# A minibinder against an NlpC/P60 domain-containing protein

The target was an NlpC/P60 domain-containing protein from Burkholderiaceae.

Target sequence: MTYIDLLGVPFELGGRGPDSFDCYGLVMHLTELATGKRPPDYGVSGDAARIGAMMACARVFWKKLDGPKPGCCVLFRMGRHINHCGYVIDANRFIHAWDKTGGVTIERLSDWEKSKRVFGFYEYQHAE

Starting binder sequence: QKLSRKERLKLFYASKEVVLSFIDEGAELDVEEMVDRVVKKFPDIEGIEEIAEEIMKDAKEYLQ

A model of the two together, with the target as the first chain:
Amino acid sequence: MTYIDLLGVPFELGGRGPDSFDCYGLVMHLTELATGKRPPDYGVSGDAARIGAMMACARVFWKKLDGPKPGCCVLFRMGRHINHCGYVIDANRFIHAWDKTGGVTIERLSDWEKSKRVFGFYEYQHAE
Amino acid sequence: QKLSRKERLKLFYASKEVVLSFIDEGAELDVEEMVDRVVKKFPDIEGIEEIAEEIMKDAKEYLQ
């Protein structure tokens, strides 16, 4: 799977592709491309606390991993809340749609670990 | 103890409703109370209390 065509796609709250993504919209899109199964949408909110709550509830579809694995979701703590996510592409890189950069970028897990923003890694469970 | 996809969807929506109601009321996130509210909705599903507890602990941690 190549990620080059996704770079620079704009960030938009509620974006689910192809013209824009928010953080979870990109994770849903890539998980579907990789597995053939689209994770359920947890909803859209501009409120950080409500996003965190919805991500926690969506955990019923995801299994916590001991570390990064290509194709898994990474959750980030952004200030006080865990309300941002990305998609792991290899041992040290992830792709995400982020408001601060205005769109889809690839960044290093090690950089986000140094700033203590990495919360955990999760694998989508699509079995019945 | 494995929930079906349909059961997981029901748990997801019920849990979301409960957590968001606490946020909307400005209430402190009480894990035991939130779990109780969800579990009462599904008296016929075995093992749901453990899963609901994991969800509500995560919700409290995520919103610290």
């Amino acid at each position: 799977m190549t990620y080059i065509d996704l770079l620079g796609v704009p960030f938009e709250l509620g974006g689910r592709g192809p013209d824009s993504f928010d953080c979870y919209g990109l994770v849903m899109h890539l998980t579907e491309l990789a597995t053939g199964k689209r994770p359920p949408d947890y909803g859209v909110s501009g409120d950080a606390a409500r996003i965190g709550a919805m991500m926690a509830c969506a955990r019923v579809f995801w299994k916590k991993l001991d570390g990064p694995k290509p194709g898994c979701c990474v959750l980030f703590r952004m200030g006080r809340h865990i309300n941002h996510c990305g998609y792991v592409i290899d041992a040290n890189r992830f792709i995400h749609a982020w408001d601060k950069t205005g769109g889809v970028t690839i960044e290093r897990l090690s950089d986000w670990e140094k700033s203590k923003r990495v919360f955990g890694f999760y694998e989508y469970q699509h079995a019945e | 103890q494995k929930l079906s996809r349909k059961e997981r969807l029901k748990l997801f929506y019920a849990s979301k409703e409960v957590v968001l109601s606490f946020i909307d009321e400005g209430a402190e996130l009480d894990v035991e109370e939130m779990v109780d509210r969800v579990v009462k909705k599904f008296p016929d599903i075995e093992g749901i209390e453990e899963i609901a507890e994991e969800i509500m602990k995560d919700a409290k941690e995520y919103l610290q």

All structures and binding outcomes described here were computed predictions, and none was measured experimentally.

## Contacts along the first and third helices

The first design changed binder Leu9 to Tyr and Tyr62 to Ile. Leu9, in the first helix, had rested against target Pro40 and Phe61. Tyr62, in the third, had lain among target Met55, Ala56, Leu75, Ile82 and Phe119, with a backbone hydrogen bond to Ile82. The pair pushed predicted binding downward. Tyr9 kept the same partners, but Ile62 lost Met55, Leu75 and the backbone bond, suggesting that it filled this hydrophobic pocket poorly. The starting binder remained the current lead.

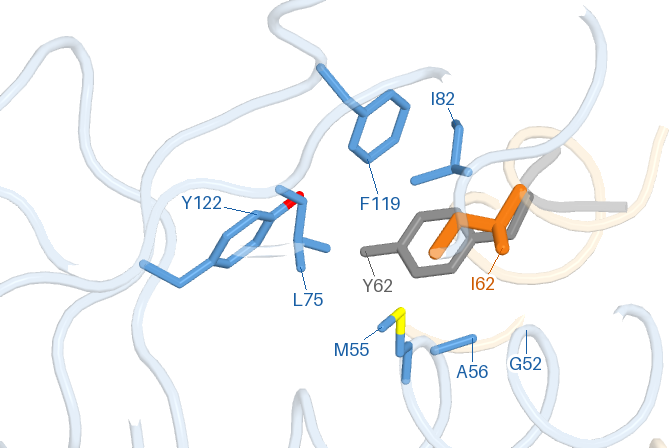
Binder Tyr62 (gray, old) to Ile (orange, new), with target residues in blue, including Met55, Leu75, Ile82 and Phe119. Only one of the repeated predictions is pictured each time, with dashes for its possible hydrogen bonds; the description keeps to bonds found in a majority of the models.

The next design combined binder Tyr62 to Leu, in the same pocket, with Asp58 to Glu, where the aspartate had formed a salt bridge with target Arg59. The prediction was a large loss for binding. Glu58 preserved the bridge and added a hydrogen bond to target Tyr122, while Leu62 lost target Leu75 and the backbone bond to Ile82. The missing ring was a plausible cause, although the changes were not separated.

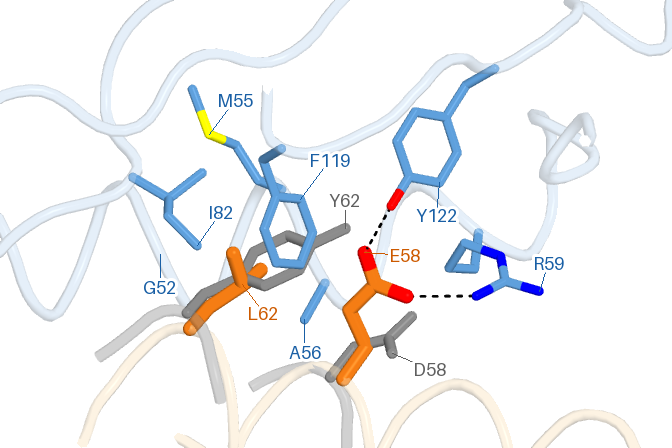
Binder Tyr62 to Leu and Asp58 to Glu, with target Arg59, Ile82, Phe119 and Tyr122.

Binder Lys16 to Met was then paired with Asp24 to Ser. Lys16 had hydrogen-bonded to the backbone of target Tyr42 and touched Met54 and Cys57, while Asp24 had formed a salt bridge with target Arg50. In sum, the modelled effect was neutral. Both polar links disappeared, and Met16 lay against target Ala53, Met54 and Cys57. Added nonpolar contact may have offset the losses.

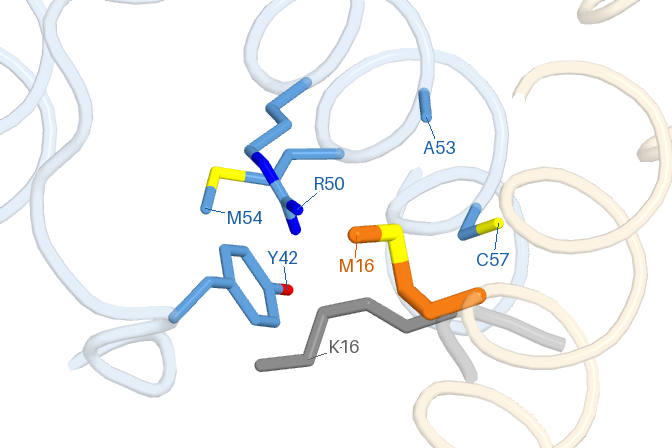
Binder Lys16 to Met, with target Tyr42, Ala53, Met54 and Cys57.

Binder Phe12 to Val altered a first-helix residue seated among target Tyr42, Cys57, Ala58 and Phe61. The change left predicted binding essentially where it was. Valine reached the same partners, and binder Tyr13 came against target Tyr42, so an aromatic ring appeared dispensable at position 12.

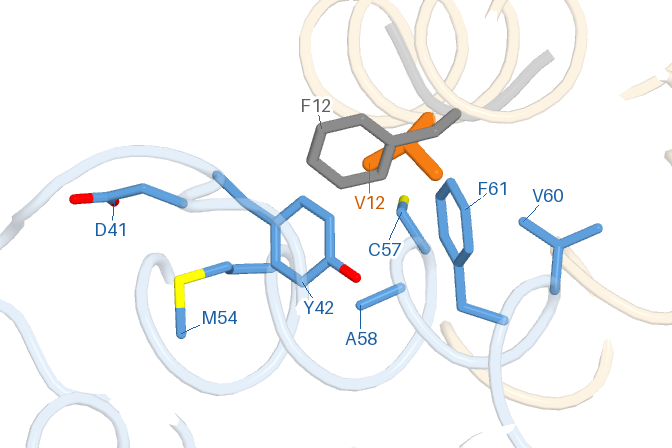
Binder Phe12 to Val, among target Tyr42, Cys57, Ala58 and Phe61.

Another design joined binder Leu20 to Phe with Tyr62 to Phe. Leu20 had touched only target Arg50, and Tyr62 had occupied the pocket around target Leu75. This was a computed gain for binding, and the design became the current lead. Phe20 extended over target Ala53 and Met54 as well, while Phe62 retained the tyrosine's partners and backbone bond. Broader nonpolar coverage or the removal of a hydroxyl from an oily pocket could have helped, and neither change could be credited alone.

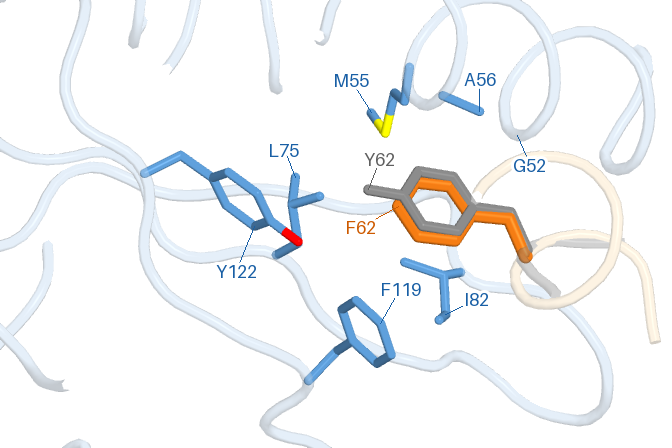
Binder Tyr62 to Phe, with target Met55, Ala56, Leu75, Ile82 and Phe119.

## The target's Val60 and the binder's tail

Binder Arg8, which had leaned on target Val60 and Phe61, was changed to Lys. The predicted result amounted to a neutral change. Lysine kept both contacts, probably because either side chain could lay its aliphatic stem on this surface.

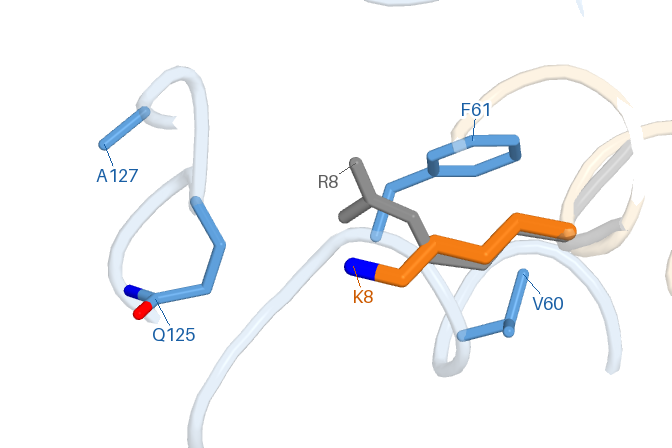
Binder Arg8 to Lys, with target Val60, Phe61, Gln125 and Ala127.

In the binder's third helix, Ile55 to Met accompanied Leu63 to Thr. Ile55 had contacted target Cys57 and Val60, and Leu63 had covered target Ala49, Gly52 and Ala53. Together they moved modelled binding neither up nor down. Met55 lost Val60, Thr63 kept the leucine's partners, and binder Glu61 gained a salt bridge with target Arg77. Small gains and losses may have cancelled.

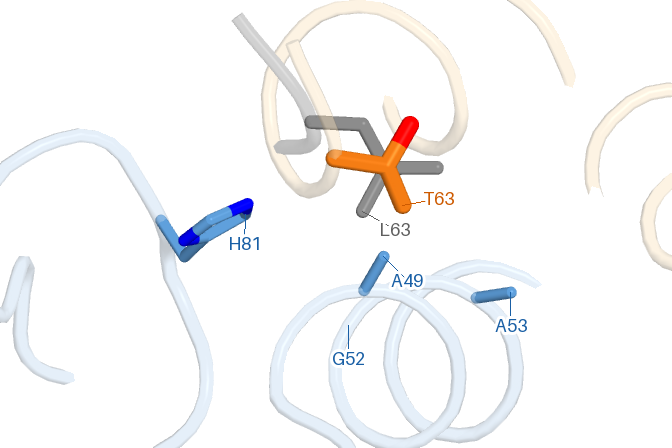
Binder Leu63 to Thr, with target Ala49, Gly52, Ala53 and His81.

The binder's terminal Gln64, which had only grazed target Arg80, was changed to Tyr. This proved a non-event for predicted binding. The tyrosine merely brushed target Arg77 and Arg80, and presumably remained too exposed for its ring to contribute much.

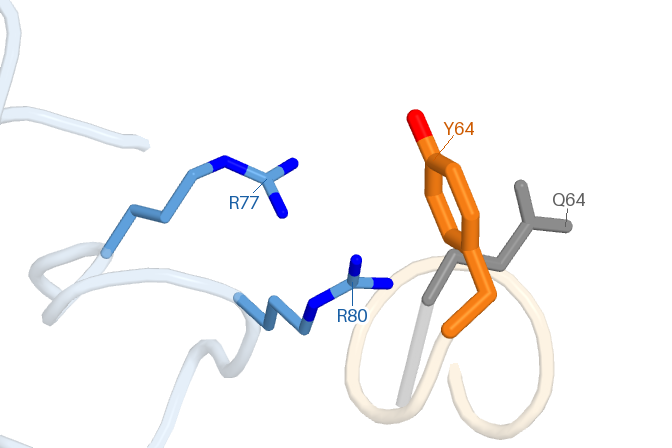
Binder Gln64 to Tyr, near target Arg77 and Arg80.

## The surface around the target's Tyr42 and Phe61

Binder Phe12, still seated among target Tyr42, Cys57, Ala58 and Phe61, was next changed to Met. The computed outcome was a large improvement, and this design became the current lead. Met12 had the same partners, so their identity did not explain the gain. Elsewhere, binder Tyr13 gained a hydrogen bond to the backbone of target Asp41, and binder Lys16 regained contact with target Cys57. A flexible, unbranched chain may have let the helix settle better than either a rigid ring or a short, branched valine had.

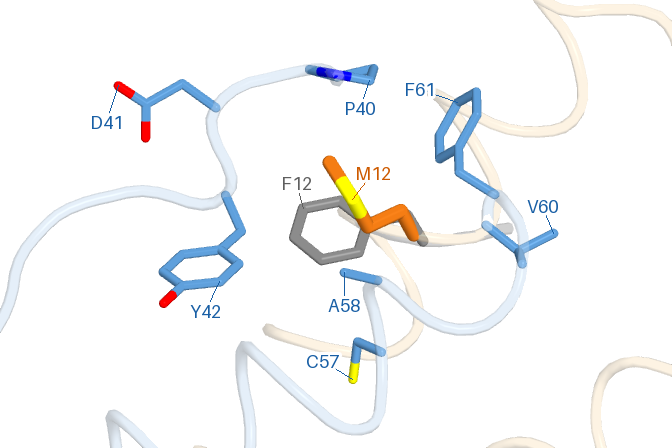
Binder Phe12 to Met, with target Asp41, Tyr42, Cys57, Ala58 and Phe61.

Binder Arg5 to Phe replaced a residue that had hydrogen-bonded to target Tyr124. Predicted binding hardly shifted. The ring met target Pro40, Phe61, His126, Ala127 and Glu128, but the Tyr124 bond went, as did those from binder Arg8 to the backbone of target Gln125 and Ala127. Nonpolar contact seemed to have replaced polar contact at about equal value.

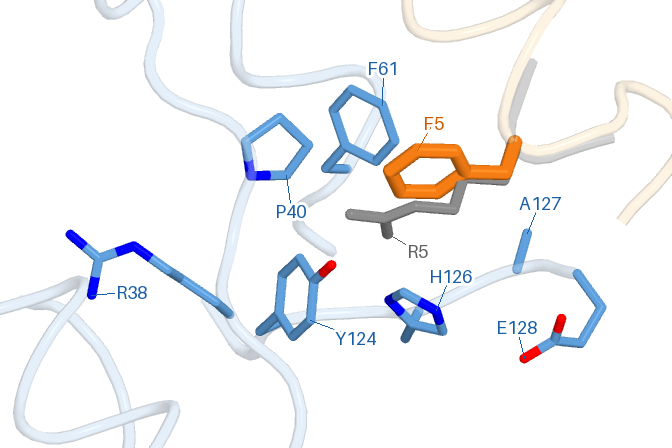
Binder Arg5 to Phe, with target Pro40, Phe61, Tyr124 and His126.

Binder Met12 to Trp was tried with Leu63 to Phe. Met12 had occupied the site between target Tyr42 and Phe61, while Leu63 had touched target Ala49, Gly52, Ala53 and His81. The pair was a heavy loss for modelled binding. Trp12 exchanged target Tyr42 and Ala58 for Pro40, Asp41 and Val60, and binder Tyr13 lost its bond to Asp41. Phe63 shifted toward target Arg50. Tryptophan was probably too bulky for its site, although the phenylalanine may have shared the blame.

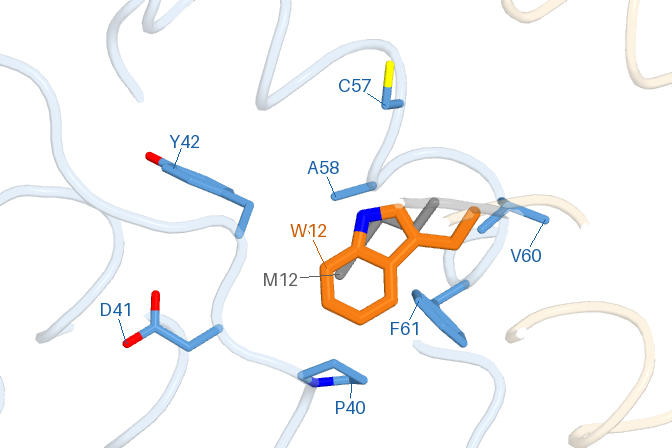
Binder Met12 to Trp, with target Pro40, Asp41, Tyr42, Val60 and Phe61.

## The target's helix and the adjoining pocket

Binder Glu54 to Gln removed the charge from a third-helix residue that had formed a salt bridge with target Arg59. On balance, the prediction was neutral. Gln54 scarcely reached the arginine, which suggested that the bridge had been worth little, as is common for ion pairs exposed to water.

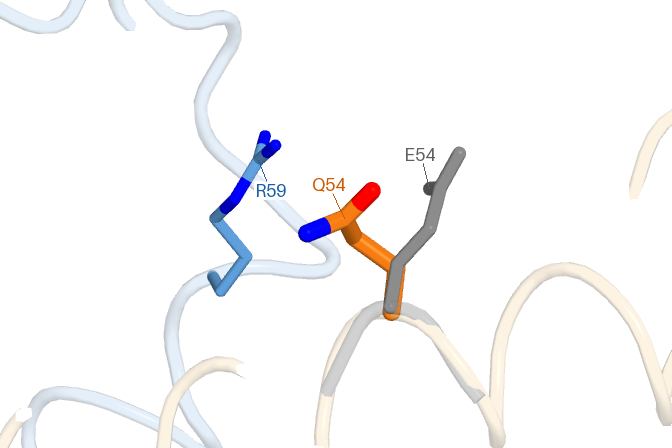
Binder Glu54 to Gln, beside target Arg59.

Binder Phe62 to Leu was then made alone, at the residue enclosed by target Met55, Ala56, Leu75, Ile82 and Phe119. It drove predicted binding sharply downward. Leucine lost Leu75 and the backbone bond to Ile82, and binder Glu54 parted from target Arg59. With the change isolated, hydrophobicity alone appeared insufficient: the pocket probably required the reach and flat shape of a ring, which may also have held the backbone in bonding position.

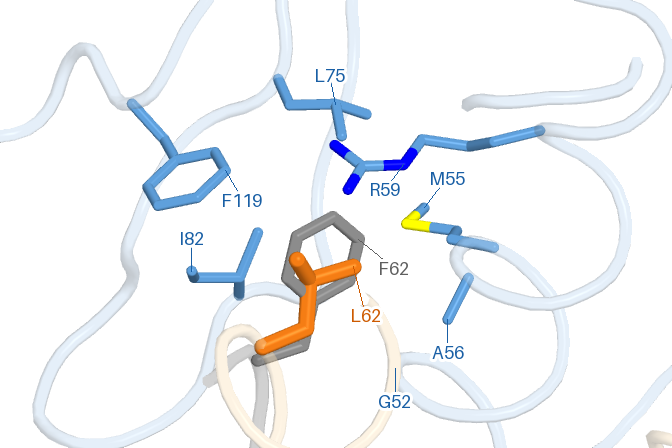
Binder Phe62 to Leu, with target Met55, Leu75, Ile82 and Phe119.

In the binder's first helix, Leu9 to Phe was combined with Val19 to Asn. Leu9 had contacted target Pro40 and Phe61, and Val19 had rested on target Ala53. The computed result was a severe loss for binding. The binder could not be placed reliably on the target, so no new contacts could be read. Crowding at position 9 or a polar amide facing alanine were possible causes, but both remained conjecture.

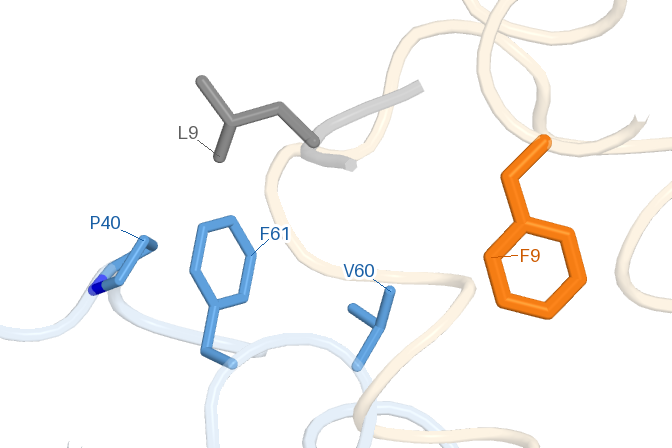
Binder Leu9 to Phe, with the variant laid onto the current lead's pose beside target Pro40, Val60 and Phe61.

Binder Phe20 to Glu was paired with Phe62 to Leu. Phe20 had covered target Arg50, Ala53 and Met54, and Phe62 had filled the pocket around target Leu75. In short, the design was a major predicted setback. Glu20 made only glancing contact, with no salt bridge to Arg50, while Leu62 lost target Met55, Leu75 and the backbone bond to Ile82. Since Leu62 alone had already been very costly, the glutamate's share was uncertain.

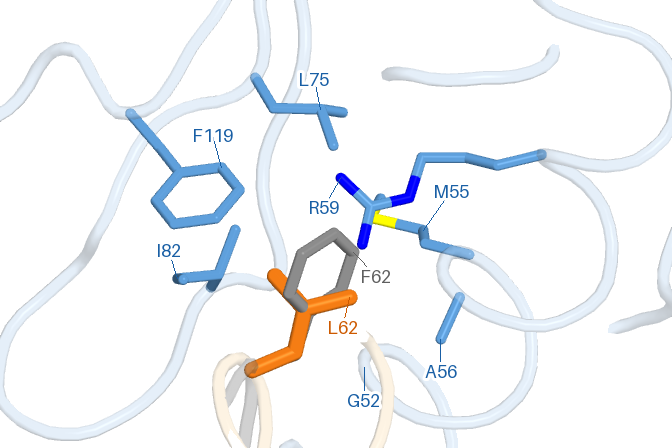
Binder Phe62 to Leu, with target Met55, Ala56, Leu75, Ile82 and Phe119.

Binder Ile55 to Val shortened a side chain that now lay against target Cys57 and Arg59. Modelled binding stayed level. Valine retained both contacts, so the extra carbon of isoleucine had apparently contributed little.

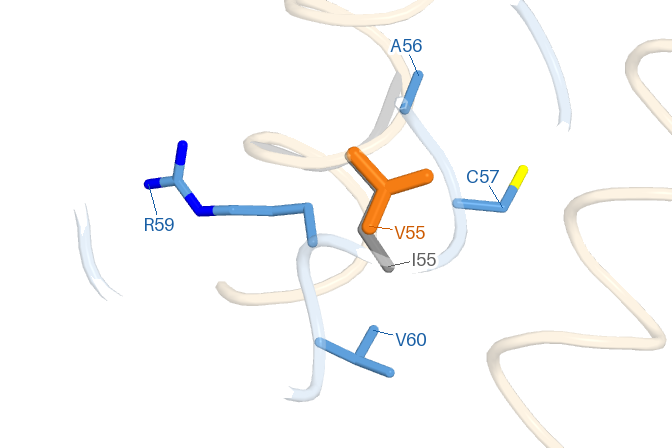
Binder Ile55 to Val, with target Ala56, Cys57, Arg59 and Val60.

Binder Lys16 to Gln came together with Asp58 to Ala. Lys16 had bonded to the backbone of target Tyr42 and touched Met54 and Cys57; Asp58 had touched target Ala56 and formed a salt bridge with Arg59. The pair was a gain for predicted binding, and the design became the current lead. Gln16 preserved the lysine's interactions, Ala58 kept Ala56 without the bridge, and binder Arg5 gained hydrogen bonds to target His126. Uncharged residues may have been cheaper to withdraw from water, though neither change was tested alone.

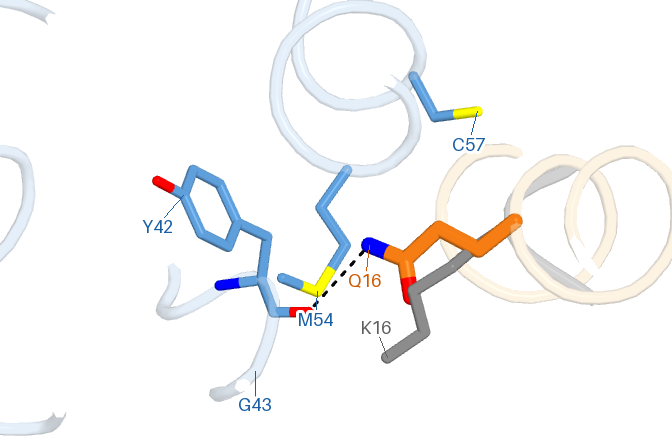
Binder Lys16 to Gln, with target Tyr42, Gly43, Met54 and Cys57.

Binder Arg8 to Lys was revisited alongside Leu63 to Val. Arg8 had touched target Val60, Phe61 and Ala127 and bonded to the Val60 backbone, while Leu63 had met target Ala49, Gly52 and His81. Overall, the computed effect was neutral. Lys8 kept its nonpolar contact with Val60 and Phe61, and Val63 lay on target Ala49 and Ala53 with its backbone still bonded to His81. Both positions seemed tolerant of conservative replacement.

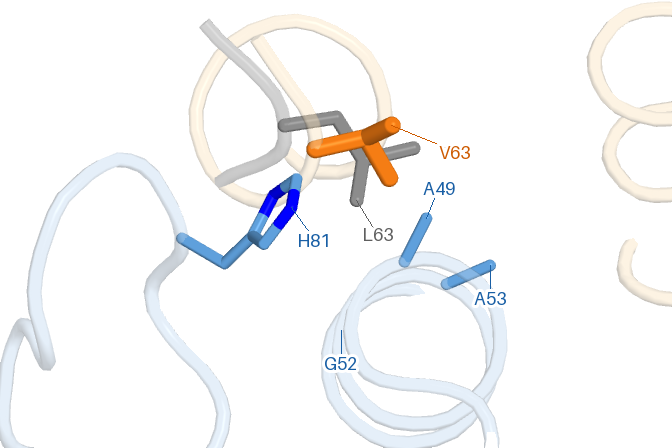
Binder Leu63 to Val, with target Ala49, Gly52, Ala53 and His81.

## The interface as a whole

The best design carried Phe12 to Met, Lys16 to Gln, Leu20 to Phe, Asp58 to Ala and Tyr62 to Phe. It was predicted to bind far better than the starting binder, and its interface was modelled with confidence.

Final binder sequence: QKLSRKERLKLMYASQEVVFSFIDEGAELDVEEMVDRVVKKFPDIEGIEEIAEEIMKAAKEFLQ

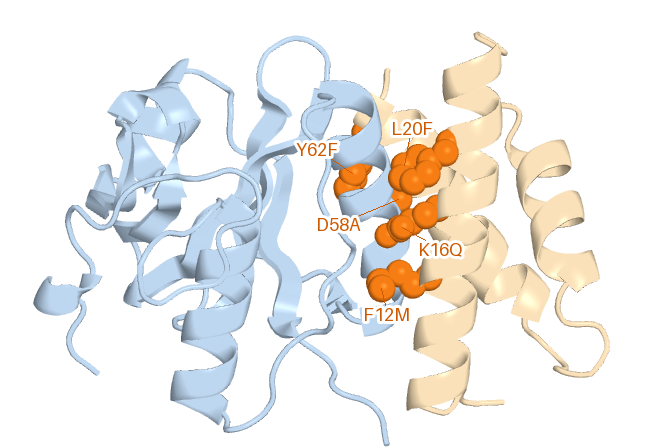
The final complex, with the target in pale blue, the binder in pale orange and the side chains that differed from the start as orange spheres.

The predictions favored a largely nonpolar grip on the target helix running from Ala49 to Phe61, with the clearest preferences at binder positions 62 and 12. Position 62 called for an aromatic ring reaching target Leu75, together with a backbone bond to Ile82. Position 12 did best with flexible methionine between target Tyr42 and Phe61. On the evidence of paired changes only, the predictions also favored binder Phe20 over target Ala53 and Met54, an uncharged hydrogen-bonding residue at 16, and small, neutral alanine at 58.

Binder positions 5, 8, 54, 55 and 64 accepted the replacements tried, and individual salt bridges to target Arg50 and Arg59 appeared expendable. The predictions argued most firmly against a branched aliphatic residue at 62. They also disfavored Trp12 combined with Phe63, and Phe9 combined with Asn19.